# Shaping a nanobody against a Myxococcota pyrophosphokinase

Target sequence: MRVVIGLGTNLGDRLATMREAVRRIATFADVVSRSHVYETAPIGPDQPDYLNAAVLVEWRGTALDLLDELRRIEADLGRDREKEMRWGPRTMDLDMLWIDGLVVDEPRLSVPHPRMHERAFALAPLLDVAPEATNPRTNEHYTLPDGQTVTRSNRSL

Starting nanobody (VHH): QVQLQESGGGLEQPGGSLRLSCATSGVDFEIHHMGWYRQAPGKQRELVATFNPSGTEVYADFVEGRFTISRDNAKNTVYLQMNGLRPEDTAVYYCHAAVLDLRTNELASYWGQGTQVTVSS

Structure prediction before any mutation:
Amino acid sequence: MRVVIGLGTNLGDRLATMREAVRRIATFADVVSRSHVYETAPIGPDQPDYLNAAVLVEWRGTALDLLDELRRIEADLGRDREKEMRWGPRTMDLDMLWIDGLVVDEPRLSVPHPRMHERAFALAPLLDVAPEATNPRTNEHYTLPDGQTVTRSNRSL
Amino acid sequence: QVQLQESGGGLEQPGGSLRLSCATSGVDFEIHHMGWYRQAPGKQRELVATFNPSGTEVYADFVEGRFTISRDNAKNTVYLQMNGLRPEDTAVYYCHAAVLDLRTNELASYWGQGTQVTVSS
């Protein structure tokens, strides 16, 4: 199945963390394409800017098996969603943004997120790697939402 | 401010051809994503063709090899060559672009006003 995985981080050397995440994903899935890197404003004061990117992968398992692999990478890179102590920095978020032609609605996983079409920080990298992407819930093609901007980094994955 | 202007629509016979243009105007910009969309009366807007950032062309299945997206970077113009036109291709054709401001690196969304394509039945 064709899956777009979103990457987000505001911890440490943010780009090095993203590149490491991509390298680990490549050990179990075929990385077909990589987005530009985007910057977004942090949540809360005294935080570094958040970086967002995406990769398109070919995956030969179930969506829940892929989720388990992604959570292992998050844990290994110091991300523990259960131990988040404050509005402070996070190490790495890996999210399934979109699966070509498939809706997943499980207690642990909802793909695509019902409001993803409203989020420029997710859509800009998604459209970099899957410009033809259609929301499988509505059959509408994704476009960058009007009235929002994202800042593209000069750095690449 | 960046503006997109479509042109080249019109009335055509089945099997005919049209070439749509989307001219981008403004200063200090780069077209990041670009797509052609269409909307027939009573239908939702649908993708026709697009580029990814690597320049790979992507087409909707209904195109069936009849249309070709292309660009002329010197003119900031993107084209849709439409061949083998059918009555079901009748729609308003829109260009949509994500455009990068080269001064700020901000990416923003723009739509053209649309150009009518009518293929007689």

The target was 2-amino-4-hydroxy-6-hydroxymethyldihydropteridine pyrophosphokinase from Myxococcota, possibly one domain of it. The site combined helical residues such as Leu127 and Asp128, strand residues Tyr38 and Val150 to Arg152, and loops bearing His36, Pro131, Glu132 and His141 to Leu144. The nanobody met this surface with its three complementarity-determining regions (CDRs) and part of its framework.

Every structure here, and every gain, loss or tie, was computed rather than measured. Residues are numbered sequentially along each chain, not by an antibody scheme. Each design was made from the running best, initially the starting nanobody.

## 1. Asn105 to Gly

Carrying Asn105 to Gly, the binder was predicted to bind far worse than the running best. This CDR3 residue had formed a backbone-to-backbone hydrogen bond with target Arg152, and the variant could not be placed reliably on the target. Glycine can make the same bond, so its extra flexibility may have unsettled the loop.

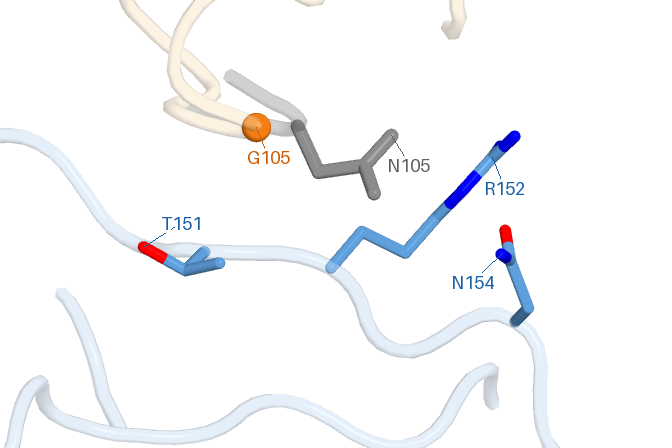
Binder Asn105 to Gly, with the old side chain in gray, the new residue in orange, and target Thr151, Arg152 and Asn154 in blue. Throughout, dashed lines are the polar contacts of just the one model drawn; the discussion ignores those that don't recur across predictions.

## 2. Ser109 to Lys

Assessed for binding, the Ser109 to Lys variant was expected to hold the target far less strongly than the running best. In CDR3, the serine had rested against target Leu144, hydrogen bonding to its backbone and to target Asp146. Lysine might seem a natural partner for that aspartate, but no dependable complex emerged, perhaps because the long side chain lacked room.

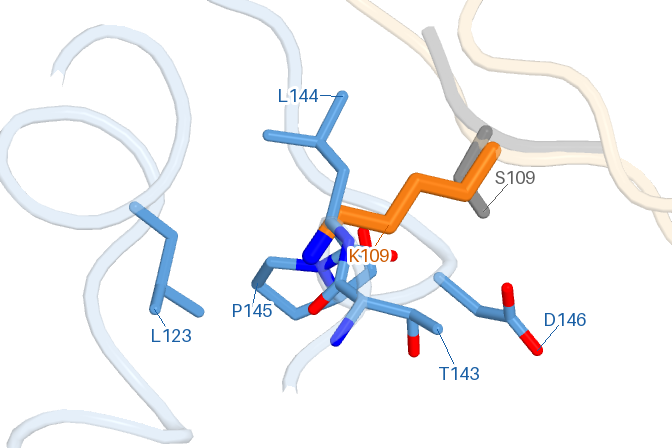
Binder Ser109 to Lys, overlaid on the earlier pose, near target Leu144 and Asp146.

## 3. Ser109 to Arg

In silico, Ser109 to Arg sharply lowered affinity relative to the running best. The serine's contacts with target Leu144 and Asp146 gave way to an uncertain binding mode. As with lysine, any attraction to the aspartate apparently could not repay the added bulk.

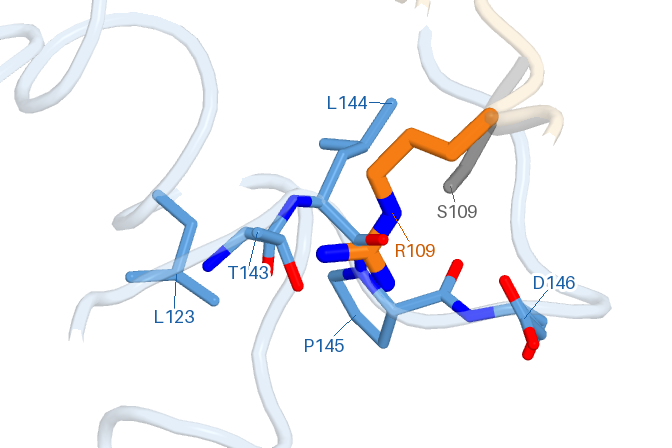
Binder Ser109 to Arg, superimposed on the earlier pose, beside target Leu144 and Asp146.

## 4. Asn52 to Ser and Leu107 to Tyr

The design pairing Asn52 to Ser with Leu107 to Tyr was predicted to come out far behind the running best. Binder Asn52, in CDR2, had touched target Pro131. Binder Leu107, in CDR3, had nestled among target Tyr38, Leu144 and Val150, its backbone hydrogen bonded to that of the valine. The variant's position was unresolved. Tyrosine may have crowded this hydrophobic patch, but the mutations were not separated.

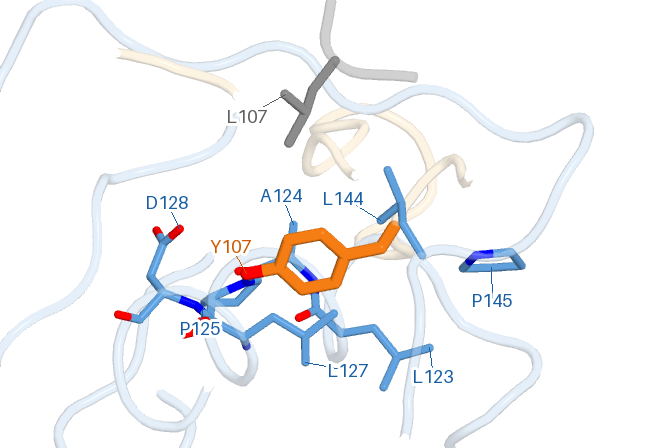
Binder Leu107 to Tyr, laid onto the earlier pose, near target Ala124, Leu127 and Leu144.

## 5. Phe51 to His, Glu106 to Ala and Leu107 to Tyr

The computed effect of Phe51 to His, Glu106 to Ala and Leu107 to Tyr on binding was strongly unfavorable, and no trustworthy pose was found. Binder Phe51, in CDR2, had only grazed target Pro131, as binder Glu106, in CDR3, had grazed target Thr149 to Thr151. Suspicion fell on the tyrosine, which was shared with design 4 and replaced a well-packed leucine, although it was not tried alone.

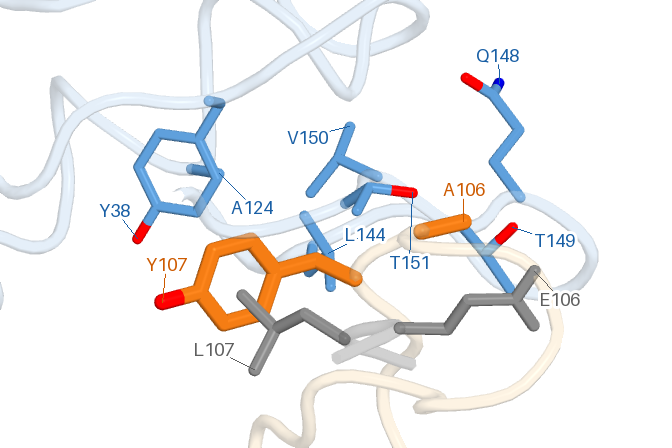
Binder Leu107 to Tyr and Glu106 to Ala, overlaid on the earlier pose, with target Tyr38, Leu144, Thr149 and Val150.

## 6. Leu100 to Trp

With Leu100 to Trp, the binder was modelled as binding far worse than the running best. This CDR3 leucine had lain against target Arg152, whereas the variant had no convincing placement. Tryptophan can stack on arginine, but here it may have disturbed binder Glu30, His32 and Asn105, which engaged the same residue.

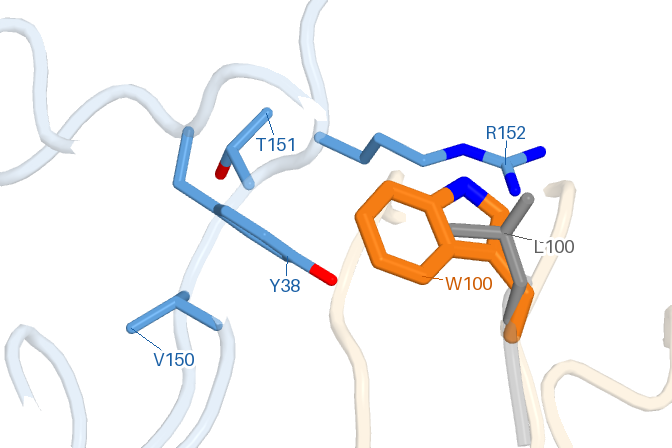
Binder Leu100 to Trp beside target Tyr38, Val150 and Arg152.

## 7. Met34 to Ala

When binding was computed for Met34 to Ala, the variant bound more strongly than the running best. Neither side chain at this CDR1 position kept a lasting contact with the target, so the contacts did not explain the gain. This design replaced the starting nanobody as the running best.

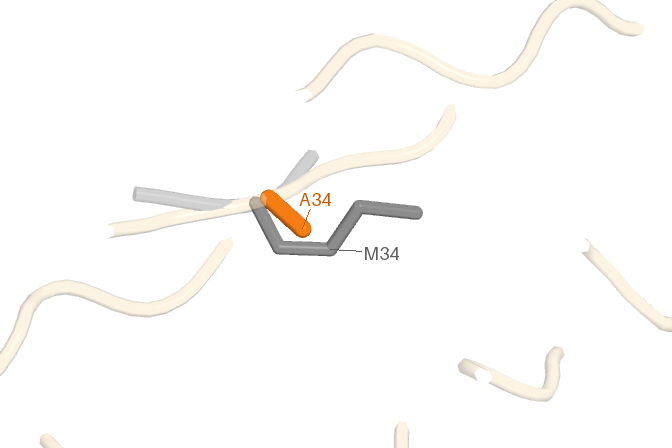
Binder Met34 to Ala, with no target residue near enough to be drawn.

## 8. Pro53 to Arg, Glu106 to Pro and Ser109 to Tyr

In silico, Pro53 to Arg, Glu106 to Pro and Ser109 to Tyr greatly reduced affinity, leaving no reliable complex. Binder Pro53, in CDR2, had leaned on target Asp128, binder Glu106 had brushed target Thr149 to Thr151, and binder Ser109 had engaged target Leu144. Bulk at binder position 109 was again a plausible cause, but removing one proline and adding another could also have reshaped the loops.

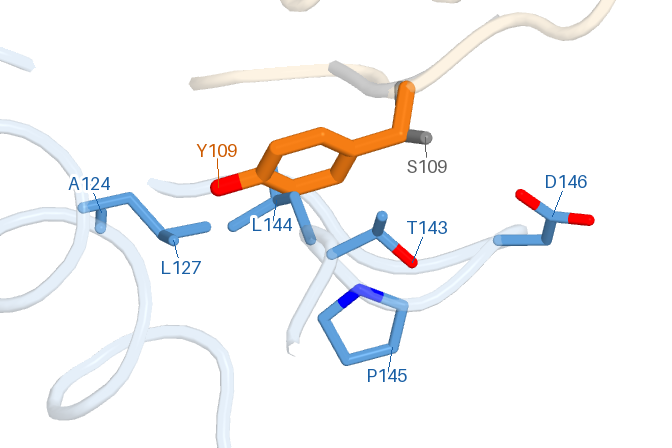
Binder Ser109 to Tyr, superimposed on the earlier pose, near target Thr143, Leu144 and Asp146.

## 9. Val58 to Tyr, Ala98 to Asn and Leu100 to Val

Together, Val58 to Tyr, Ala98 to Asn and Leu100 to Val were expected to finish ahead of the running best. In CDR2, the tyrosine reached target Pro131 while keeping the valine's contact with target Glu132; aromatic rings often sit well against proline. In CDR3, Asn98 met target Leu144 where alanine had lacked a steady partner, and Val100 preserved the contact with target Arg152.

Elsewhere, binder Glu106 settled against target Thr149, binder Tyr37 and His96 left target Thr143, and binder Ser109 lost its hydrogen bond to the target Leu144 backbone. No single mutation could be credited, and all three were carried forward.

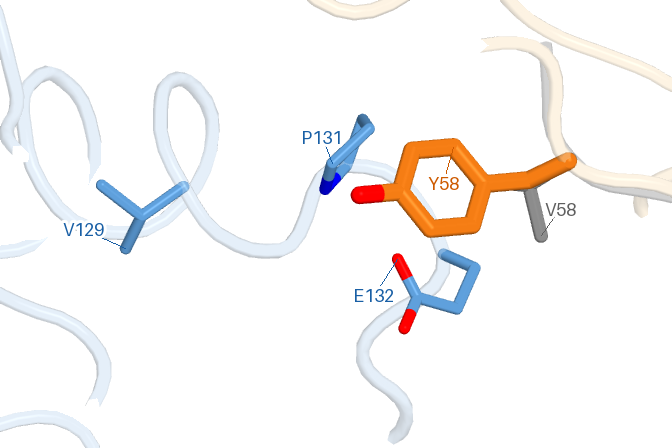
Binder Val58 to Tyr beside target Pro131 and Glu132.

## 10. Thr50 to Ile and Ser109 to Ala

The predicted effect of Thr50 to Ile with Ser109 to Ala was favorable relative to the running best. In CDR2, isoleucine lay against target Pro131 as threonine had, perhaps offering the ring a better nonpolar match. Binder Ser109 by now only skimmed target Leu144, and alanine did likewise. Framework Tyr37 regained its contact with target Thr143. Both mutations were kept, though this comparison could not divide the credit.

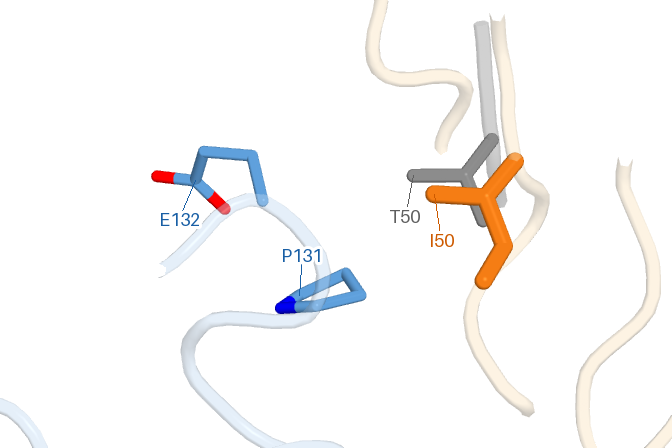
Binder Thr50 to Ile next to target Pro131 and Glu132.

## 11. Tyr58 to Glu, Val100 to Lys and Glu106 to Lys

Carrying Tyr58 to Glu, Val100 to Lys and Glu106 to Lys, the binder was predicted to bind far worse than the running best. The tyrosine had covered target Pro131 and Glu132, the valine target Arg152, and the glutamate target Thr149. The new contacts could not be established. Repulsion was a reasonable inference, since the old pose would put binder Glu58 near target Glu132 and binder Lys100 near target Arg152.

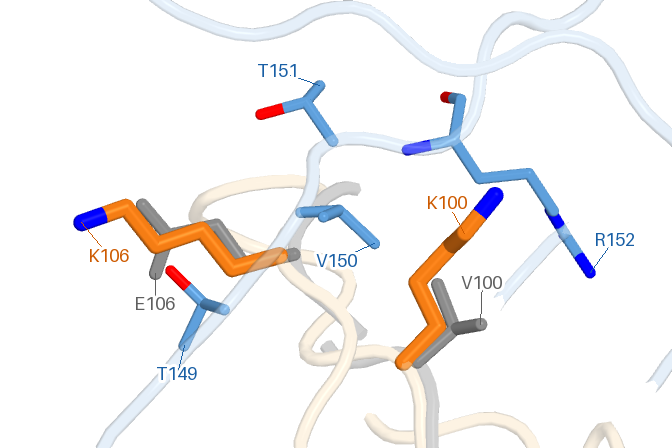
Binder Glu106 to Lys and Val100 to Lys, laid onto the earlier pose, along target Thr149 to Arg152.

## 12. His33 to Asn and Pro53 to Ser

Assessed computationally, the variant with His33 to Asn and Pro53 to Ser bound about as strongly as the running best. In CDR1, His33 had pressed against target Leu127 and hydrogen bonded to its backbone and to target Asp128; asparagine merely brushed the leucine. Binder Ser53 exchanged proline's packing against target His36 and Asp128 for a hydrogen bond to that histidine.

Framework Gln44 also gained a hydrogen bond to target Glu140, while binder His32 lost its packing against target Arg152. Gains and losses seemed to cancel, and neither mutation was kept.

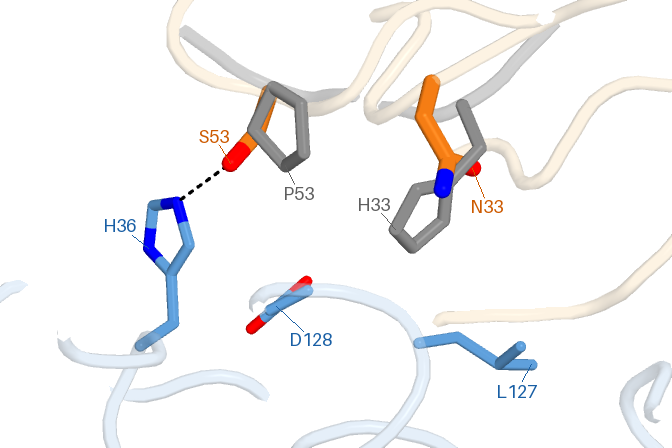
Binder Pro53 to Ser and His33 to Asn with target His36, Leu127 and Asp128.

## 13. Leu107 to Ile

In silico, Leu107 to Ile dropped affinity far below that of the running best. Isoleucine retained the contact with target Tyr38 and the backbone bond to target Val150, but its packing shifted from target Leu144 and Val150 to target Arg152. Binder His33 lost its hydrogen bond to target Asp128, while binder His96 returned to target Thr143. Since the two side chains are similarly hydrophobic isomers, the patch appeared to select for shape.

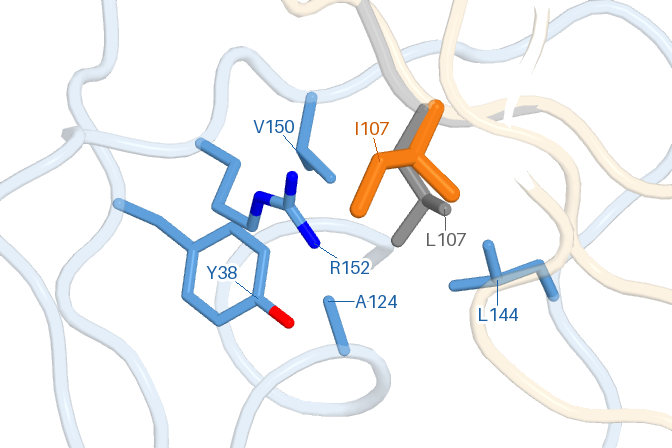
Binder Leu107 to Ile among target Tyr38, Leu144, Val150 and Arg152.

## 14. Glu30 to Arg, Asn98 to Ser and Glu106 to Pro

The combination of Glu30 to Arg, Asn98 to Ser and Glu106 to Pro was expected to trail the running best by a wide margin. Binder Glu30, in CDR1, had formed a salt bridge with target Arg152, and binder Asn98 and Glu106 had touched target Leu144 and Thr149, respectively. No clear binding mode remained. Charge reversal could have repelled the target arginine, and proline could have distorted CDR3 between its backbone bonds to the target, but neither effect was isolated.

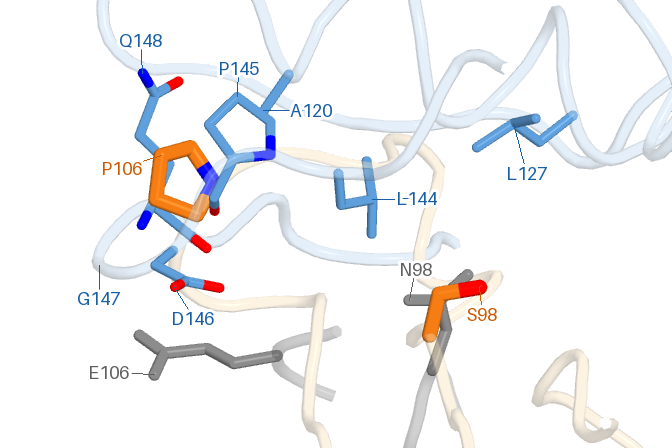
Binder Glu106 to Pro and Asn98 to Ser, overlaid on the earlier pose, near target Leu127, Leu144 and Asp146.

## 15. Ile50 to Thr and Pro53 to Ser

The modelled effect of Ile50 to Thr with Pro53 to Ser was unfavorable against the running best. The threonine still met target Pro131, and the serine again hydrogen bonded to target His36. Binder Asn52 gained a bond to the target Asp128 backbone, and binder His96 replaced framework Tyr37 against target Thr143. However, binder His33 lost its bond to the target Leu127 backbone, and binder Tyr58 left target Pro131. Because the serine had been tolerated in design 12, losing isoleucine was the likelier cause.

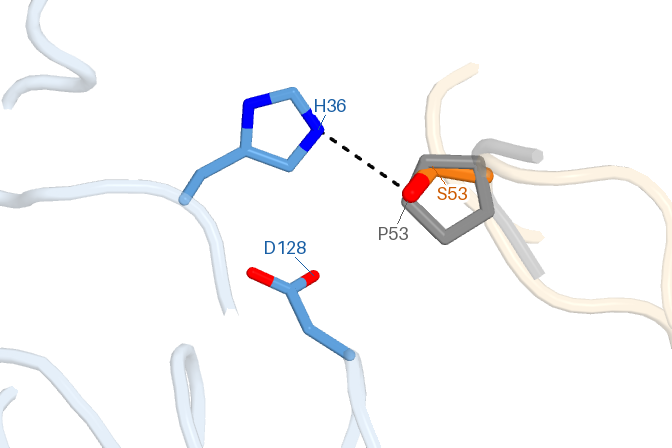
Binder Pro53 to Ser near target His36 and Asp128.

## 16. Pro53 to Ser and Ser54 to Glu

Bearing Pro53 to Ser and Ser54 to Glu, the binder was predicted to bind much like the running best. Neither residue at CDR2 position 54 engaged the target consistently. The bond from binder Ser53 to target His36 may have offset the loss of the hydrogen bonds from binder His33 to target Leu127 and Asp128. The running best was unchanged.

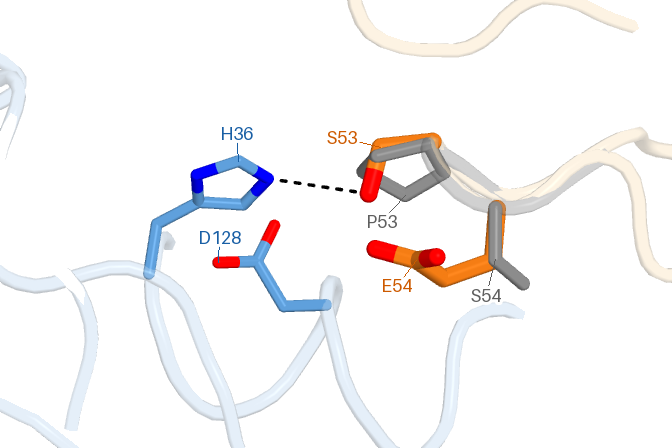
Binder Pro53 to Ser and Ser54 to Glu with target His36 and Asp128.

## 17. Ala109 to Phe

When its binding was modelled, the Ala109 to Phe variant held the target far less strongly than the running best. The ring made firmer contact with target Leu144 than alanine had, but binder Asn98 lost that same leucine, and framework Tyr37 and Trp111 both lost target Thr143. A large residue here seemed to push its neighbors off the target, consistent with the earlier lysine, arginine and tyrosine designs.

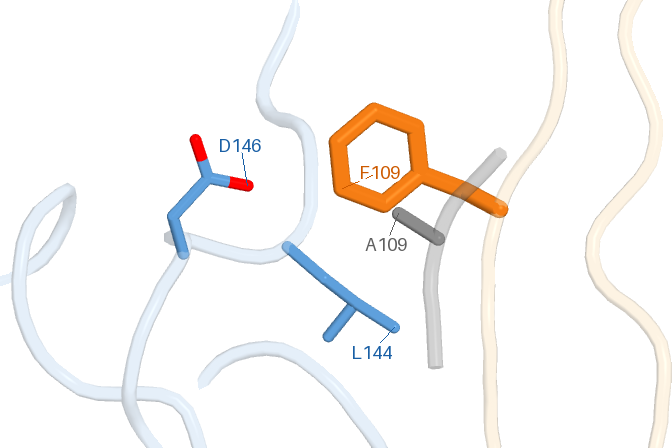
Binder Ala109 to Phe beside target Leu144 and Asp146.

## 18. Pro53 to Ser and Val99 to Ile

In silico, Pro53 to Ser with Val99 to Ile left affinity about level with the running best. CDR3 position 99 had no persistent target partner before or after. Binder Ser53 again traded packing for a bond to target His36, while binder His33 lost its bond to target Asp128 and binder Asn52 left target Pro131. The exchange appeared roughly even, and the mutations were not retained.

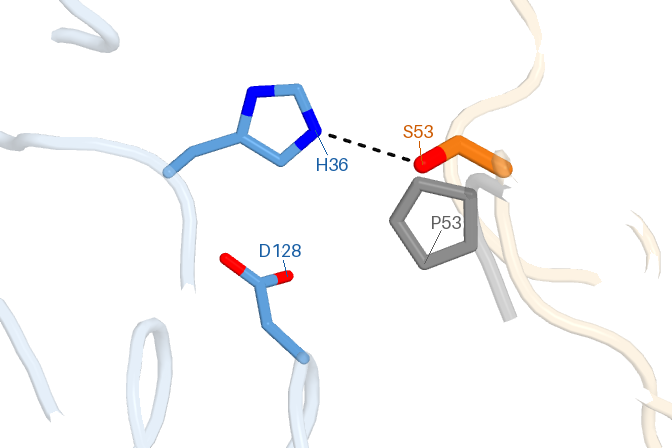
Binder Pro53 to Ser alongside target His36 and Asp128.

## What the predictions favored

The overall best was design 10, carrying Met34 to Ala, Thr50 to Ile, Val58 to Tyr, Ala98 to Asn, Leu100 to Val and Ser109 to Ala. It was predicted to bind far better than the starting nanobody, with a confidently modelled interface.

Final sequence: QVQLQESGGGLEQPGGSLRLSCATSGVDFEIHHAGWYRQAPGKQRELVAIFNPSGTEYYADFVEGRFTISRDNAKNTVYLQMNGLRPEDTAVYYCHANVVDLRTNELAAYWGQGTQVTVSS

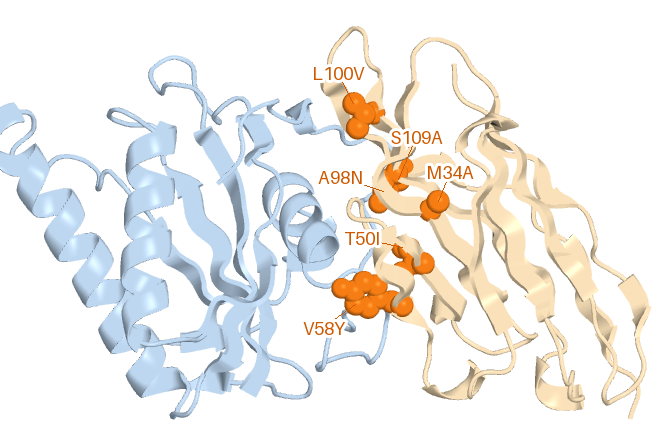
The final complex, with the target in pale blue, the binder in pale orange and the side chains that differ from the start as orange spheres.

The predictions favored a CDR3 whose Asn105 and Leu107 paired through their backbones with target Arg152 and Val150, with leucine in particular filling the patch at target Tyr38, Leu144 and Val150. In CDR1, the best design kept acidic Glu30 opposite target Arg152, and His32 and His33 hydrogen bonding around target Asp128. Framework Tyr37, Leu47 and Trp111 covered the target loop at His141 and Thr143.

Predicted gains came with nonpolar Ile50 and aromatic Tyr58 over target Pro131, and with compact Asn98, Val100 and Ala109 in CDR3, although all of these arrived in combinations. Binder Ala34 helped without any steady contact. Serine at binder position 53 was usually tolerated but brought no gain.

The predictions argued against bulk at binder position 109, tryptophan at 100, glycine at 105 and even isoleucine at 107. Less directly, they disfavored tyrosine at 107, proline at 106, and like charges facing target Arg152 or Glu132.